Nanobody designs against the CRISPR protein Csm2

The starting design is a nanobody (VHH) that sits against a helical surface of the CRISPR system Cms protein Csm2, from Desulfobacterales. Every structure and binding change described here is a computer prediction, and none is an experimental observation.

Target sequence: MRVADEIKAHFDKNKNHQFGDVPASTIVKWAESCKFKERQLTPTQMRRFYDAIRGVWDDPKMKNMADGDKLEEMFLARLIFLRPAFAGAVRKNKIPPAFKEIMDQSIQKVKKKKDMYKFVKFFEAIIQYAE

Starting nanobody: QVQLQESGGGLVQAGGSLRLSCTASGRTFRIRVMGWFRQAPGKDREFVAAISWRDGTTDNAGSVKGRFTISRDNAKNTVYLQMNSLKPEDTAVYYCAALYYDREIGTFTVDYWGQGTQVTVSS

The two are predicted to dock like this:
């Protein structure tokens, strides 16, 4: 089963869950199962996306939030604005469509600080496991 | 439906300033965030700045922080991008975008884009 399908199935079965409700072991399993090649996830593209994600996570307002706090609207907007960026990168063959699918599904499940934490860790794990 | 129209682009010398405008029309009630993106030739479209429609909270990309300011005029359904201390690397087509809440999918979507306005910064 493709990782994008596993993520969708998880949330179809667990409709009240957001990304932060996913066990850490499942996050690691998904990231390892992606098996992207380094040439598919070039450092330039991954730095571009990671810088945007870290810009949200490292914001002082984020650091002052409790884990269960809802993200401010502007933080959600910054994450959602990545979706058109992924679409453009797919059209230019700069990232795989599977990467975009995985990111889109994950971002849709980020509402609270704890969700953002798990998403950051998931993104980092995907890169770490890339071959 | 929402329509976005950018204006204010042009040619400017390095160190100069420009002010871009984006006017929203149509069914603007559902807009939650408006933002600016840019795309240089041969490069990917990148985020520049965004402003919350309701409370005016702003966010800027690191590359333009301190130089660009986004603002909003609620009465005119218009957002502005004040661009100061312009550099040749700011040369790009600048696009306005609107983010609205899609009740059916339970999160935000970005479906409305302007046609773009060219900014050219000469050395």
């Amino acid at each position: 089963m493709r990782v994008a399908d596993e993520i969708k199935a998880h949330f179809d079965k667990n409709k009240n869950h957001q990304f932060g409700d996913v066990p850490a072991s499942t996050i690691v399993k998904w990231a390892e199962s992606c098996k992207f090649k380094e040439r598919q996830l070039t450092p330039t593209q991954m730095r571009r996306f990671y810088d945007a994600i870290r810009g949200v996570w490292d914001d002082p307002k984020m650091k002052n939030m409790a884990d269960g706090d809802k993200l401010e609207e502007m933080f959600l907007a910054r994450l959602i604005f990545l979706r058109p960026a992924f679409a453009g990168a797919v059209r230019k063959n700069k990232i795989p469509p599977a990467f975009k699918e995985i990111m889109d599904q994950s971002i849709q499940k980020v509402k609270k600080k704890k969700d953002m934490y798990k998403f950051v860790k998931f993104f980092e794990a995907i890169i770490q496991y890339a071959e | 439906q929402v329509q976005l129209q950018e204006s204010g682009g042009g040619l400017v010398q390095a160190g100069g300033s420009l002010r871009l405008s984006c006017t929203a029309s149509g069914r603007t009630f559902r807009i939650r965030v408006m933002g600016w993106f840019r795309q240089a030739p041969g490069k990917d479209r990148e985020f520049v700045a965004a402003i919350s429609w309701r409370d005016g909270t702003t966010d800027n990309a690191g590359s333009v922080k301190g130089r660009f300011t986004i603002s909003r005029d609620n009465a005119k359904n218009t957002v502005y991008l004040q661009m100061n201390s312009l550099k040749p690397e700011d040369t790009a087509v600048y696009y306005c975008a609107a983010l609205y809440y899609d009740r059916e999918i339970g999160t935000f979507t970005v479906d409305y884009w302007g046609q773009g306005t060219q900014v050219t910064v000469s050395s």

Numbering runs sequentially along each chain, without an antibody scheme. The nanobody covers a largely hydrophobic strip formed by the target's M74, L76, A77, I80, F81 and P84. It does so with V33 in CDR1, A50 and T57 in CDR2, L99, F108 and V110 in CDR3, and framework residues F37, F47 and W113. Around the edge, binder R32 forms a salt bridge with target E73, binder D59 with target R78, and binder D44 with target R48 and K94. All swaps are in the nanobody, and each design is made from the best so far, called the baseline.

Design 1. The predicted binding call for V33I+I51M+T57L is a loss. In the baseline, V33 of CDR1 lies against the target's E73, M74, A77 and F81, while in CDR2, T57 rests on M74 and I51 only grazes it. The variant cannot be placed reliably, so there are no new contacts to read. The swaps are all hydrophobic, but they may not fit together in this space, and none can be blamed individually.

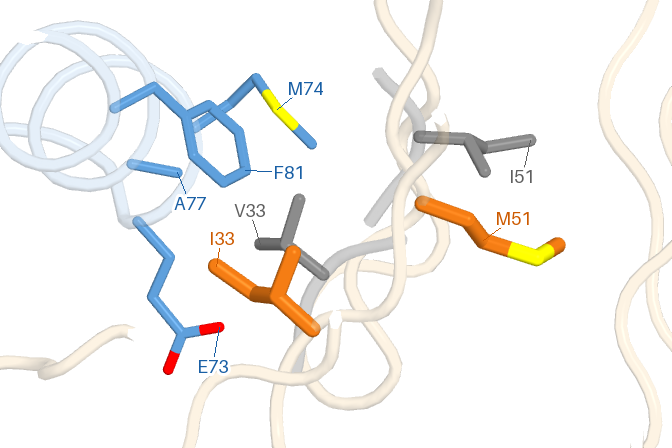
V33I and I51M beside target E73, M74, A77 and F81, with old side chains gray, new ones orange and target residues blue. Each close-up shows one of several predicted models, with close polar atoms joined by dashes; the text counts only contacts that most of the models share.

Design 2. The T58I+L99N+V110L variant shows poorer predicted binding. In CDR3, L99 covers the target's A77, I80 and F81 and V110 meets F81, while T58 in CDR2 hardly reaches M74. The variant has no dependable placement. A polar asparagine facing that nonpolar patch is a plausible cause, though this design cannot separate the swaps.

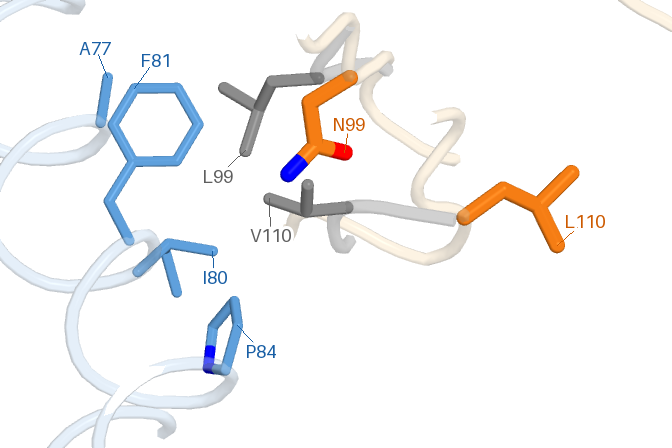
L99N and V110L, laid onto the baseline pose, with target A77, I80, F81 and P84.

Design 3. The computed affinity of V33W+D59Q+T109V, set against the baseline, comes out far behind. Where the variant sits is uncertain. Tryptophan may be too large for the space V33 fills over target A77 and F81, and glutamine removes the charge with which D59 in CDR2 pairs with target R78. T109 in CDR3 only brushes target I80, so it has little direct contact to lose.

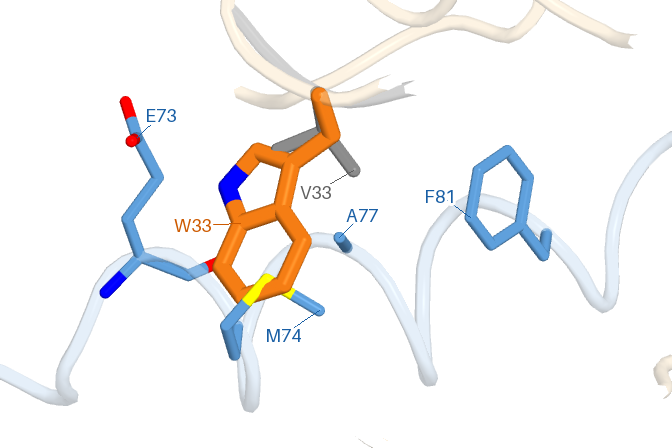
V33W, laid onto the baseline pose, with target E73, M74, A77 and F81.

Design 4. For L99I+T107R+F108L, all in CDR3, the predicted binding call is a gain. I99 keeps leucine's contacts with the target's A77, I80 and F81, and R107 lies against target Q108 as threonine did. L108 gives up phenylalanine's contacts with target E73 and L76, stays on I80 and adds a backbone hydrogen bond to R83. The reshaped loop may sit more comfortably on the helix, but the credit belongs to the set. This becomes the baseline.

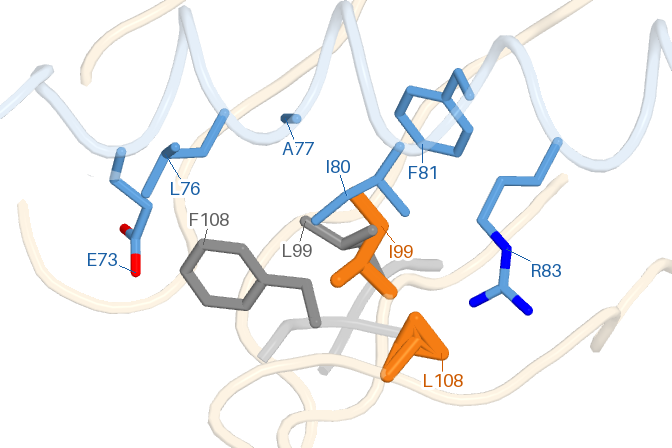
L99I and F108L with target E73, L76, A77, I80, F81 and R83.

Design 5. The I99Y variant shows much poorer predicted binding. Isoleucine lies on the target's A77, I80 and F81, and with tyrosine in its place no reliable complex emerges. Since this is a lone swap, position 99 is responsible. A long, rigid ring with a hydroxyl tip probably cannot fit where a compact aliphatic side chain does.

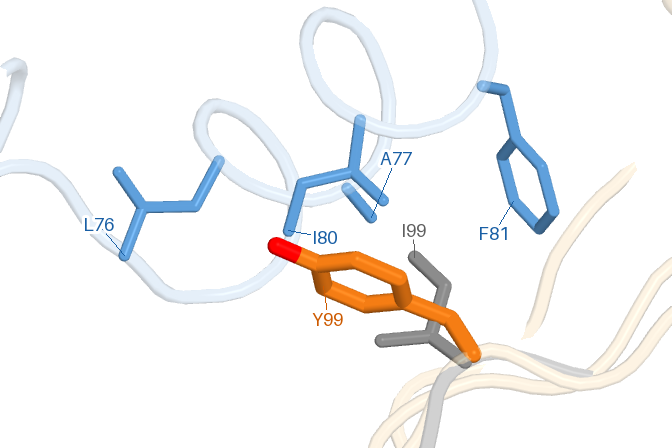
I99Y, laid onto the baseline pose, with target L76, A77, I80 and F81.

Design 6. Set against the baseline, the modelled affinity of V110L comes out far ahead. In this baseline, the CDR3 valine has no consistent contact with the target, whereas leucine reaches I80, F81 and P84. Its extra length appears to fill out the hydrophobic interface. Elsewhere, binder V33 picks up target M74, binder A50 picks up F81, and binder D44 leaves its hydrogen bond to Q45 and its packing against R48 to lie against K92. The same swap was part of design 2, which suggests that its companions or the earlier CDR3 masked the benefit. L110 joins the baseline.

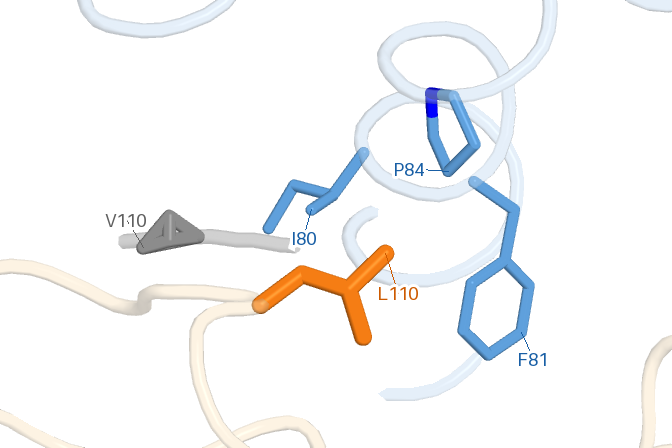
V110L with target I80, F81 and P84.

Design 7. The computed binding call for I99D is a loss. The nanobody shifts to a different pose, in which aspartate touches target F81 but no longer A77 or I80. Burying a carboxylate against nonpolar side chains is costly, which may be why the original arrangement is abandoned.

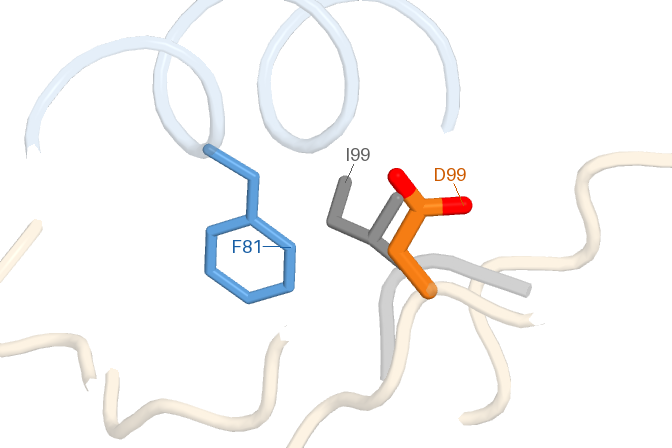
I99D with target F81, the baseline nanobody laid onto the variant's pose.

Design 8. The R107G variant shows poorer binding in the model. Arginine lies along target Q108, while glycine loses that contact and only skims K111. Binder V33 also loses touch with target M74. The side chain at 107 seems to help through packing, and glycine may additionally loosen CDR3.

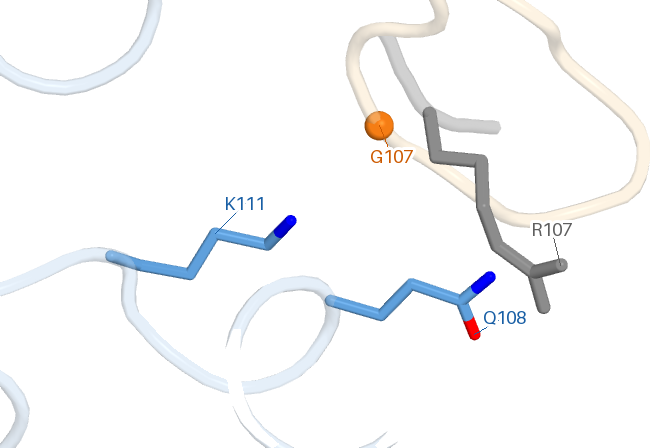
R107G with target Q108 and K111.

Design 9. The predicted affinity of R54P+R107W+L108W falls far behind the baseline's. Here R54 in CDR2 has a salt bridge to target E73, R107 meets target Q108, and L108 lies on L76 and I80. The variant finds no trustworthy position. Proline removes the charge and constrains the backbone, and adjacent tryptophans may crowd the CDR3 contact. Either could account for the drop.

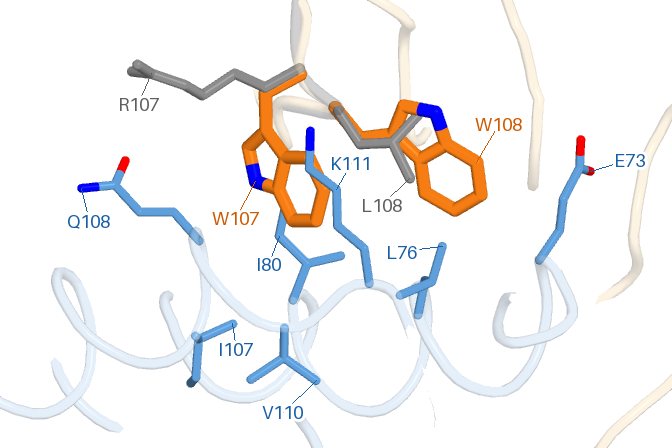
R107W and L108W with target E73, L76, I80, I107, Q108, V110 and K111.

Design 10. The modelled binding call for R54G+T57R+L110V is a large loss. G54 gives up the salt bridge to target E73. R57 trades a faint contact with target M74 for a salt bridge to E72, but it also presses against the like-charged K61. V110 still touches target I80, F81 and P84, though the shorter side chain presumably fills the space less well. Binder A50 loses target F81 and binder D44 returns from K92 to Q45 and R48, reversing shifts seen in design 6. Each swap could contribute.

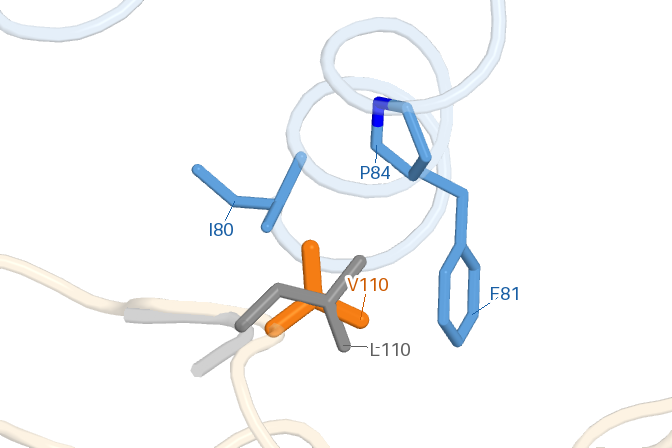
L110V with target I80, F81 and P84.

Design 11. The R32N+R54K+I99R variant shows poorer computed binding. The pose changes, and neither N32 in CDR1 nor K54 in CDR2 keeps arginine's salt bridge to target E73, even though lysine retains the charge. R99 holds on to target F81 alone, as aspartate did in design 7. This fits a dislike of either charge at position 99, although the lost bridges may matter as well.

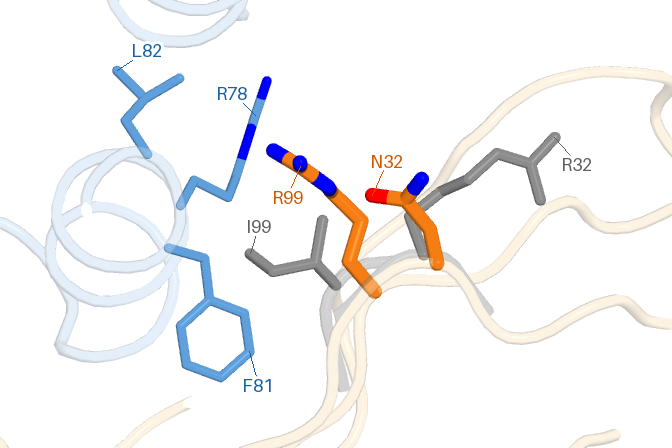
I99R and R32N with target R78, F81 and L82, the baseline nanobody laid onto the variant's pose.

Design 12. The predicted affinity of V33I comes out about even with the baseline. Valine touches the target's M74, A77 and F81. Isoleucine keeps M74 and A77 and exchanges F81 for E73, so the added carbon seems to move the contact without improving it. This swap alone is therefore an unlikely explanation for design 1. The baseline keeps V33.

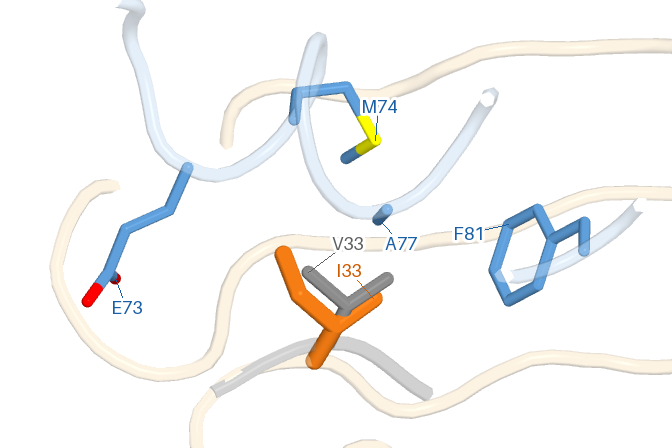
V33I with target E73, M74, A77 and F81.

Design 13. For R54H+R107T+L110M, the predicted binding call is a large loss. Histidine, mostly uncharged at neutral pH, only grazes target E73 where arginine formed a salt bridge. T107 makes only glancing contact with target Q108 and K111. M110 keeps target F81 and P84 but misses I80, perhaps because it lacks leucine's branch. Contacts thin out at every changed site, and their shares of the loss are unknown.

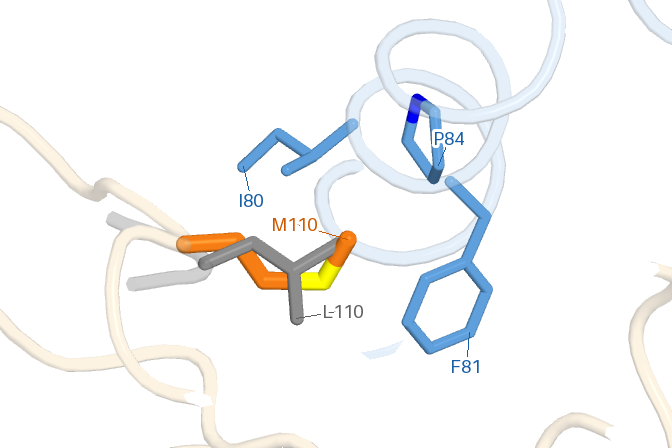
L110M with target I80, F81 and P84.

Design 14. The D59G variant shows poorer modelled binding. Aspartate rests on the target's M74 and R78 and forms a salt bridge with R78, while glycine keeps only a trace of the M74 contact. Binder S52 gains a hydrogen bond to target E73, but binder V33 loses M74 and binder D44 loses K92. The acidic side chain probably helps anchor CDR2 at the edge of the hydrophobic strip.

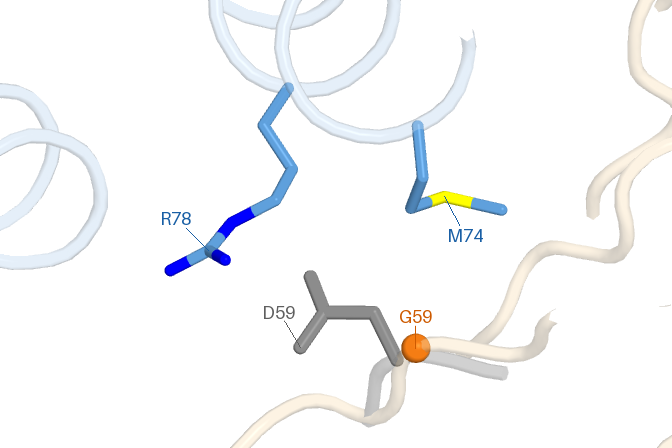
D59G with target M74 and R78.

Design 15. Against the baseline, the computed affinity of M34V+S52A+R103E comes out ahead. Position 34 in CDR1 and position 103 in CDR3 have no persistent target contact before or after, and A52 in CDR2 grazes target M74 just as serine did. The contacts do not explain the gain. An effect on loop shape or overall charge is possible but untested. All three swaps pass into the baseline.

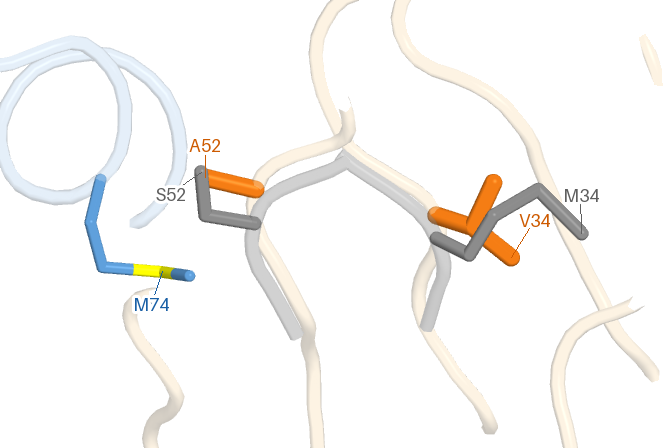
S52A and M34V with target M74.

Design 16. The predicted binding call for T57S is essentially no change. Threonine rests against target M74, and serine, a methyl group smaller, only brushes it. That CDR2 contact appears to be worth little. The baseline keeps T57.

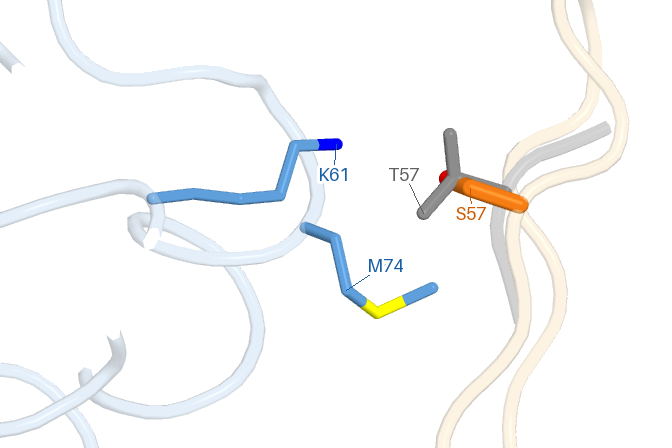
T57S with target K61 and M74.

The best design overall is design 15, which carries M34V+S52A+L99I+R103E+T107R+F108L+V110L. It is predicted to bind far better than the starting nanobody, and its interface is modelled with confidence.

Final nanobody: QVQLQESGGGLVQAGGSLRLSCTASGRTFRIRVVGWFRQAPGKDREFVAAIAWRDGTTDNAGSVKGRFTISRDNAKNTVYLQMNSLKPEDTAVYYCAAIYYDEEIGRLTLDYWGQGTQVTVSS

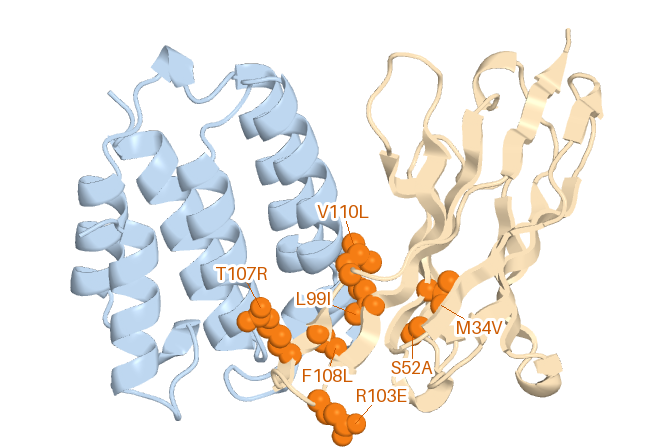
The whole final complex, with the target pale blue, the nanobody pale orange and side chains that differ from the start as orange spheres.

The predictions favor a binder that covers the target's hydrophobic strip with medium-sized aliphatic side chains. On the binder, that means isoleucine at 99 over A77, I80 and F81, leucine at 108 over L76 and I80, and leucine at 110 over I80, F81 and P84, the last being the clearest single gain. Binder position 33 takes valine or isoleucine, while F37, F47 and A50 surround target F81 and W113 covers P84.

At the rim, the predictions favor complementary charges: binder R32 and R54 facing target E73, binder D59 facing R78, and binder D44 facing K92. Of these, only D59 is tested alone. Binder position 107 does better with arginine along target Q108 than with glycine, and position 57 accepts threonine or serine.

The swaps to avoid, by these predictions, are tyrosine or aspartate at 99, glycine at 59 or 107, and a return to valine at 110. With less certainty, because they appear only in combinations, the same goes for asparagine or arginine at 99, tryptophan at 33, 107 or 108, methionine at 110, and replacing the arginines that face target E73.